Target, a universal stress protein from Oceanospirillaceae (possibly a single domain): MLPTTNHILYASDLGKGSRPAFHRAVAEAIKHDAQITYLHVMEPMNSTSEAMVESYLSQDSMASLRQRGVEGVKVKVENRIKAFIDEELDGVELPKGEPLKQVRTGRPHEVILETAKELNVDMIVMGTRTHSSFGQLLLGSTAQKVLHHSKAPVMVVPL

Starting minibinder, 92 residues: SEEELIEELLEFAEENREFYRELYEEIKEDIEKDPKLKKELEALKAALSKVYRRRGGGGAGSPDDIFELAIILVIHVAVIGSIRDLRFFFRN

Predicted starting complex, target first:
Amino acid sequence: MLPTTNHILYASDLGKGSRPAFHRAVAEAIKHDAQITYLHVMEPMNSTSEAMVESYLSQDSMASLRQRGVEGVKVKVENRIKAFIDEELDGVELPKGEPLKQVRTGRPHEVILETAKELNVDMIVMGTRTHSSFGQLLLGSTAQKVLHHSKAPVMVVPL
Amino acid sequence: SEEELIEELLEFAEENREFYRELYEEIKEDIEKDPKLKKELEALKAALSKVYRRRGGGGAGSPDDIFELAIILVIHVAVIGSIRDLRFFFRN
């Protein structure tokens, strides 16, 4: 019995350079009559970097900024994901409707693997790039760790 | 070292500058109305300024540019934990 592909997880960094990976995920979804979940992972700084920034602000100042900023960041991310999908799907109908959308925080490789397991996806599609934040590289640690630990097929698209 | 850590912070802030631009513009006026927060951010800005110039940032060391980077760092740290508890499922 050959495996089937019914649900594709697309992991995005929201950069303009991510178009080839998203278009590949769309092509696979059409080919397999599959659902897409669009996942964006917001990565916190490492704990040492966060502690340094926090050392400059009182707890009251941090709480105030958190209260004011949380909805703004959420709306910004939602709007960018919606705008990106609308722009890149222009004129293309997906077999299972618009991609489902998730935004999570955490280490990208851990969140990608966790989400793939939670949703029982059949395939992960992600890009790889020449640059990264905080020293990550081409076929960088995120893609390497996802490939190393994933139980589902992983398609890594050069950006 | 503290200098290496600040270099990492500057790189992070620069890479995320466009993402946070609109939120920064919305919040900066509120920051100017909060003397305590403004003073704390000026202290962070001062620390960034010392290292930013050593990176060869040259003329990019304007006070407004570095203040924006400081605000981006603080917004990211303050907010990211909260957004971890939020998920979006768009039905279609």

The site spans a largely helical stretch of the target, from M42 to K82, and a neighboring strand around K101 to T105. The binder lays three helices against the first region and a short strand beside the second. All structures here are models of the complex, and every binding outcome is a prediction drawn from them. Each mutant is compared with the reference, the best design so far, which is initially the starting sequence.

## Mutant 1: positions 12 and 79

F12Q + V79A scores level with the reference. In the binder's first helix, Q12 rests on target M45 as the phenylalanine does. In its third helix, A79 still reaches target G69, V70 and V73. Neither contact appears to need the larger hydrophobic side chain.

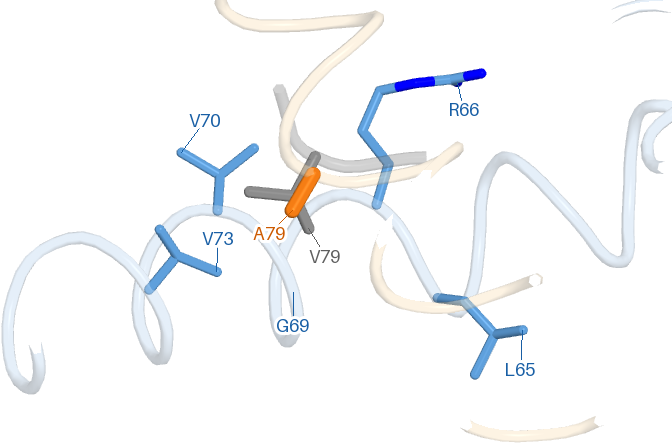
V79A beside target G69, V70 and V73, with the old side chain gray, the new one orange and target residues blue, as in all close-ups. Here and below, any dashes link polar atoms that lie close in one sampled model; only those that persist from model to model count as bonds in the text.

## Mutant 2: positions 9, 88 and 90

L9K + F88Y + F90A scores below the reference. The lysine in helix 1 hydrogen-bonds to target S49 but gives up leucine's packing against M52 and V53. On the binder's strand, Y88 leaves target K74, E78 and V103 for Q102, while A90 loses E78 and K82. Reduced nonpolar packing in either region could explain the decline.

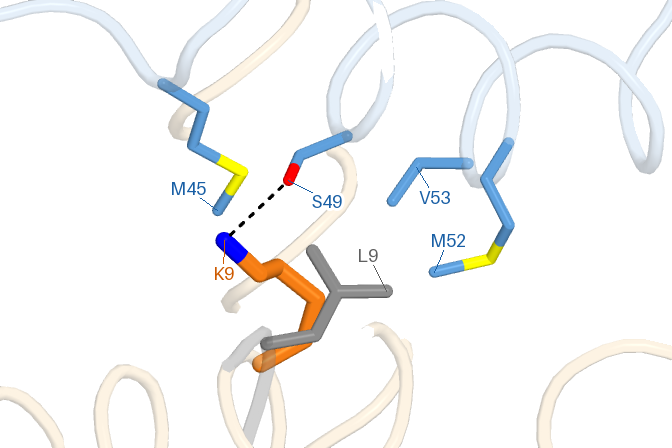
L9K with target M45, S49, M52 and V53.

## Mutant 3: positions 2, 23 and 74

E2R + L23I + V74A scores above the reference and replaces it. In helix 1, R2 keeps the contact with target M52 and adds a hydrogen bond to Y56. I23 settles against target G72 and V73, which leucine only grazes. In helix 3, A74 withdraws from target L57 and L65. Closer packing at 23 or reduced crowding at 74 may help, but the contributions cannot be separated.

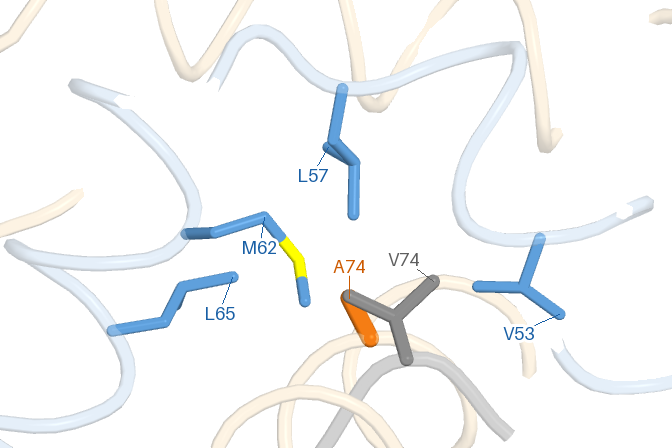
V74A with target V53, L57, M62 and L65.

## Mutant 4: positions 23, 74 and 82

I23L + A74V + S82N, which includes two reversions, falls below the reference. L23 loses target V73, V74 regains L57 and L65, and N82, in the loop after helix 3, meets target R66. Elsewhere, binder D30 and L37 lose packing. The restored valine contacts do not compensate, which fits a preference for I23 or A74, although N82 may also be responsible.

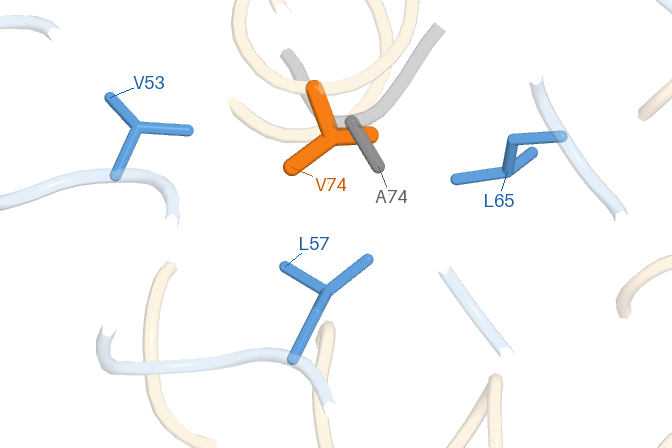
A74V with target V53, L57 and L65.

## Mutant 5: positions 23, 89 and 90

With I23V + F89M + F90I, the score is essentially unchanged. V23, β-branched like isoleucine, retains target G72 and V73. On the strand, M89 still lies against target Q102, and I90 keeps the backbone hydrogen bond to K101 while extending its packing to K82 and V103. Aliphatic side chains seem able to replace both rings.

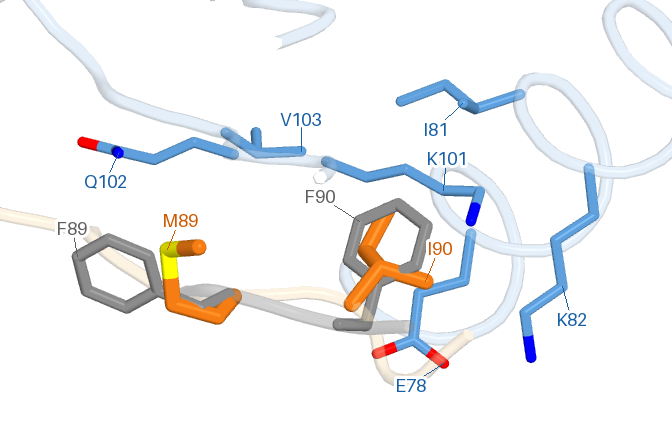
F90I and F89M with target E78, I81, K82 and K101 to V103.

## Mutant 6: positions 40, 43 and 81

E40L + A43F + G81D scores far below the reference, and the complex cannot be modeled reliably. In the reference, E40 of helix 2 hydrogen-bonds to target S58 and S61, which a leucine side chain cannot do. Binder A43 sits against target Y56, where a ring might crowd, and loop residue G81 lies near target E50, which could repel aspartate. These explanations remain conjectural.

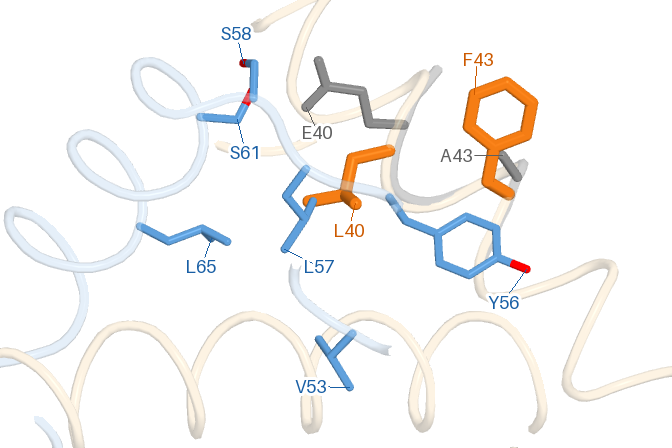
E40L and A43F, laid onto the earlier design's pose, near target Y56, L57, S58 and S61.

## Mutant 7: positions 18, 22 and 88

E18D + E22D + F88M scores below the reference. Both glutamates of helix 1 only brush target K76, so shortening them removes little. M88, however, loses phenylalanine's packing on target K74 and V103 and its backbone hydrogen bond to V103. Binder L86 and F90 also lose their backbone pairing, suggesting that the ring helps hold the whole strand in place.

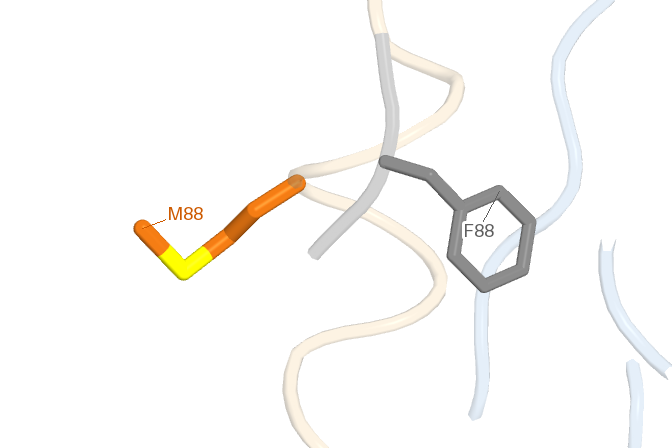
F88M, with the old binder laid onto the new pose and no target residue close enough to draw.

## Mutant 8: positions 19, 27 and 79

A large drop below the reference follows F19Y + I27V + V79P. In helix 1, F19 lies on target V73, K76, V77 and R80, whereas Y19 moves to L14 and H40, hydrogen-bonding to the latter. V27 loses a marginal contact, and P79 retains only target V70. The added hydroxyl may suit the nonpolar patch poorly, and proline may distort helix 3.

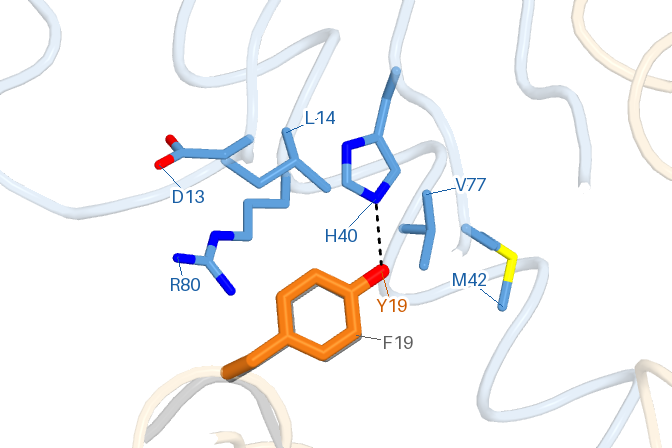
F19Y, with the old binder laid onto the new pose, near target L14, H40, V77 and R80.

## Mutant 9: positions 2, 9 and 31

R2K + L9I + I31V scores on a par with the reference. In helix 1, I9 preserves leucine's packing on target S49, M52 and V53, and V31 gives up only a faint contact with R68. K2 loses both target M52 and the bond to Y56, so the arginine's interactions appear dispensable.

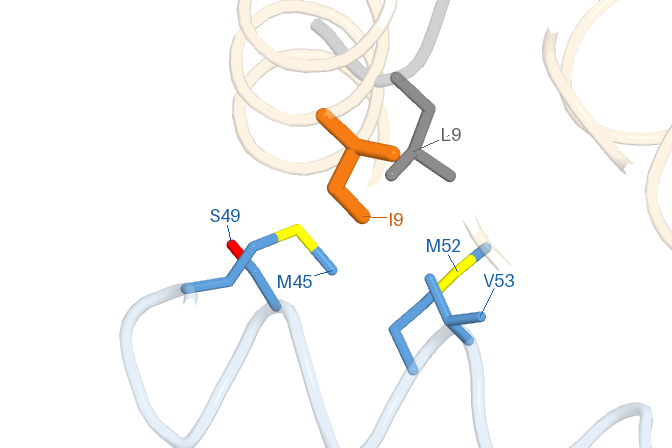
L9I with target M45, S49, M52 and V53.

## Mutant 10: positions 40, 78 and 87

E40I + A78T + R87D lands far below the reference. I40 touches target L57 but forfeits the hydrogen bonds to S58 and S61. In helix 3, T78 keeps target M62 but loses L65 and R66, as though too bulky for alanine's place. On the strand, D87 loses arginine's salt bridge to target E118 and now shares that residue's charge. Any of these changes could be costly.

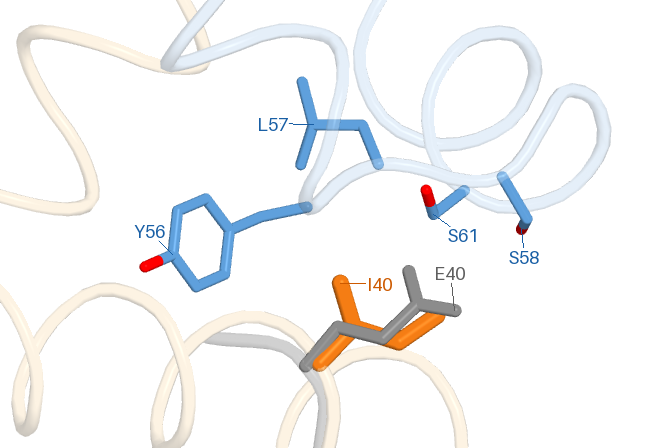
E40I with target Y56, L57, S58 and S61.

## Mutant 11: positions 9, 77 and 78

L9W + V77W + A78Q also scores far below the reference. W9 in helix 1 loses target S49. In helix 3, W77 loses target E50, E54 and M62, while Q78 loses L65 and the backbone hydrogen bond to R66. Larger side chains thus reach less of the target, probably because they hold the helices away from it.

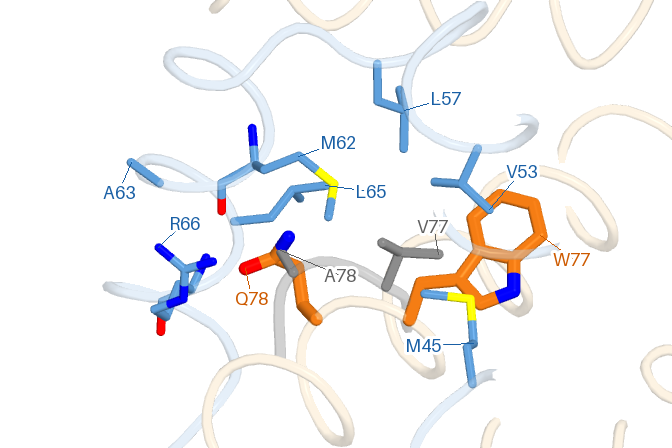
V77W and A78Q with target M45, V53, M62, L65 and R66.

## Mutant 12: positions 86 and 88

The score for L86F + F88K is below that of the reference. Just before the binder's strand, F86 spreads over target M42, V73 and V103 to T105, but lacks leucine's backbone hydrogen bonds to T105. K88 makes no lasting contact, and binder F90 loses its pairing with target K101. The extra packing apparently cannot offset a loosened strand.

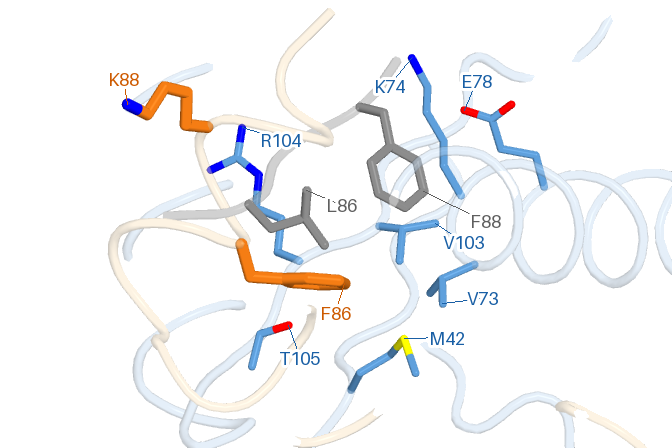
L86F and F88K with target M42, V73, K74 and V103 to T105.

## Mutant 13: positions 5, 79 and 80

L5D + V79I + I80P scores far below the reference. D5 replaces leucine's packing on target T48 with a charge that scarcely reaches the surface. At the end of helix 3, I79 loses target V70, and P80 leaves M42, P44 and T105. Binder R84 and L86 also lose backbone bonds to target T105, so proline may be misdirecting the following loop.

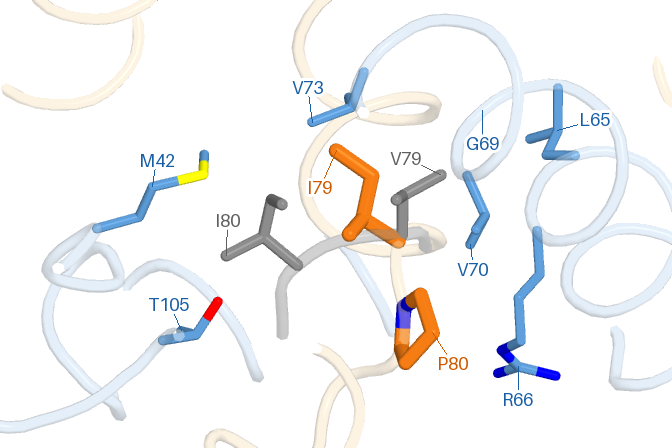
V79I and I80P with target M42, R66, V70, V73 and T105.

## Mutant 14: positions 89 and 91

F89L + R91N neither gains nor loses appreciably against the reference. L89 on the strand covers target Q102, as phenylalanine and methionine do. In the binder's tail, N91 gives up only glancing contacts with target L100 and K101. Both positions seem permissive.

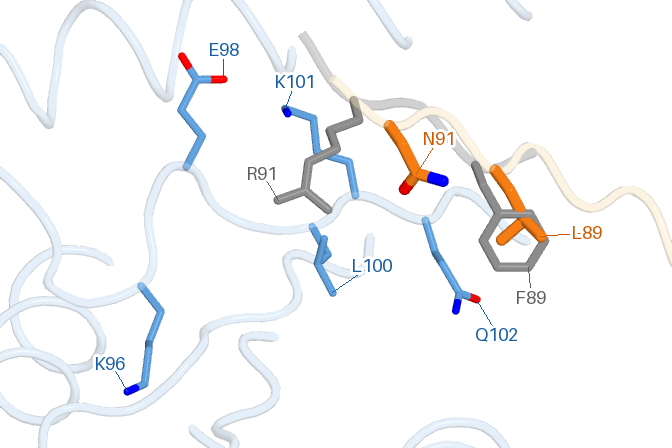
F89L and R91N with target L100, K101 and Q102.

## Mutant 15: positions 40 and 83

E40D + I83A scores above the reference and is carried forward. D40 keeps the hydrogen bonds to target S58 and S61 and now packs against Y56 as well as L57. Elsewhere, binder E18 gains a salt bridge to target K76, and binder A74 reaches target L57. The shorter carboxylate may seat helix 2 more closely. Loop residue 83 has no stable target contact in either form, but an indirect contribution remains possible.

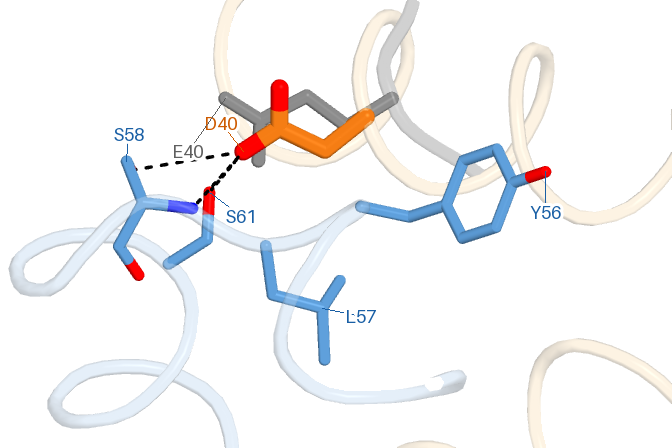
E40D with target Y56, L57, S58 and S61.

## Mutant 16: positions 30 and 80

D30E + I80M scores below the new reference. E30 in helix 1 retains the salt bridge to target R68, and M80 in helix 3 retains M42 and T105, so the direct contacts do not explain the result. Binder E18, I27 and S82 lose contacts, perhaps because the longer side chains shift the fit.

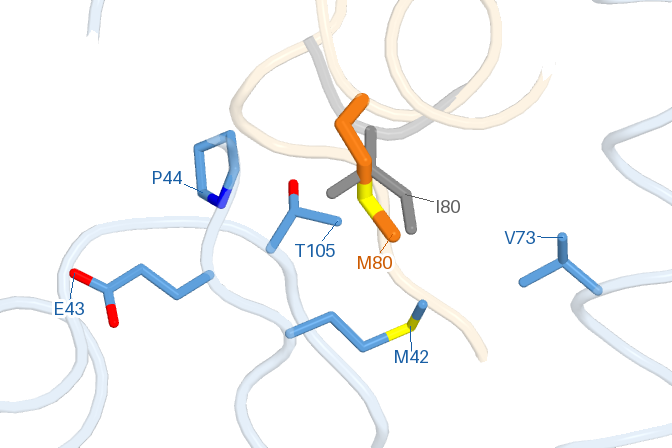
I80M with target M42, P44 and T105.

## Mutant 17: positions 6 and 27

I6L + I27L scores about even with the reference. In helix 1, L6 picks up target M52, and L27 lies against target R68 as isoleucine does. These conservative substitutions add some packing but no predicted advantage.

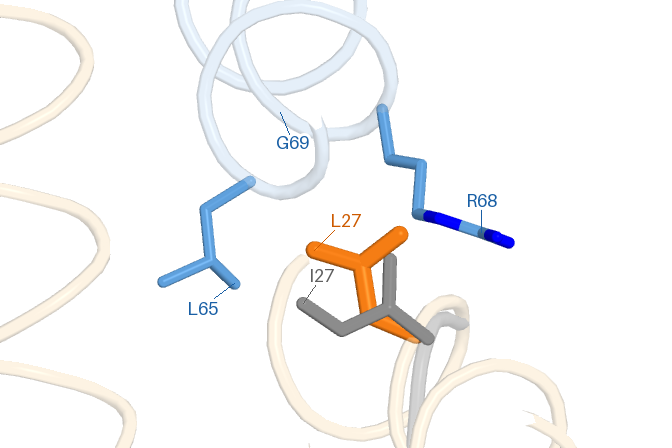
I27L with target L65, R68 and G69.

## The resulting design and its interface

The best design is mutant 15, carrying E2R + L23I + E40D + V74A + I83A. It scores far above the start, and its interface is predicted with confidence.

Final sequence: SREELIEELLEFAEENREFYREIYEEIKEDIEKDPKLKKDLEALKAALSKVYRRRGGGGAGSPDDIFELAIILAIHVAVIGSARDLRFFFRN

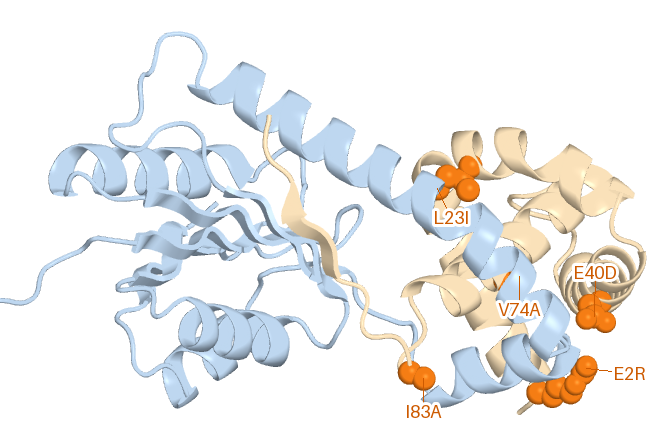
The final complex, with the target pale blue, the binder pale orange and side chains that differ from the start as orange spheres.

Most substitutions come in groups, so preferences at single positions are inferences. Along helix 3, the predictions favor compact nonpolar side chains: A74, V77 and A78 against the target surface from V53 to R66, valine or alanine at 79 against target G69 to V73, and isoleucine at 80 against target M42 and T105. In helix 1, they favor leucine or isoleucine at 9 for target M52 and V53, phenylalanine at 19, and a β-branched residue at 23 for target G72 and V73.

Polar contacts flank this core. The favored design places a carboxylate at binder position 40, preferably aspartate, against target S58 and S61, with binder D30 facing target R68 and binder R87 facing target E118. The binder's strand pairs best with the target's when position 88 is phenylalanine and 90 is a sizable hydrophobic residue, while 12, 89 and 91 tolerate change.

The predictions disfavor proline or added bulk in helix 3, charges at binder positions 5 and 9, a hydrophobic residue at 40, and any substitution that loosens the backbone pairing with target K101 to T105.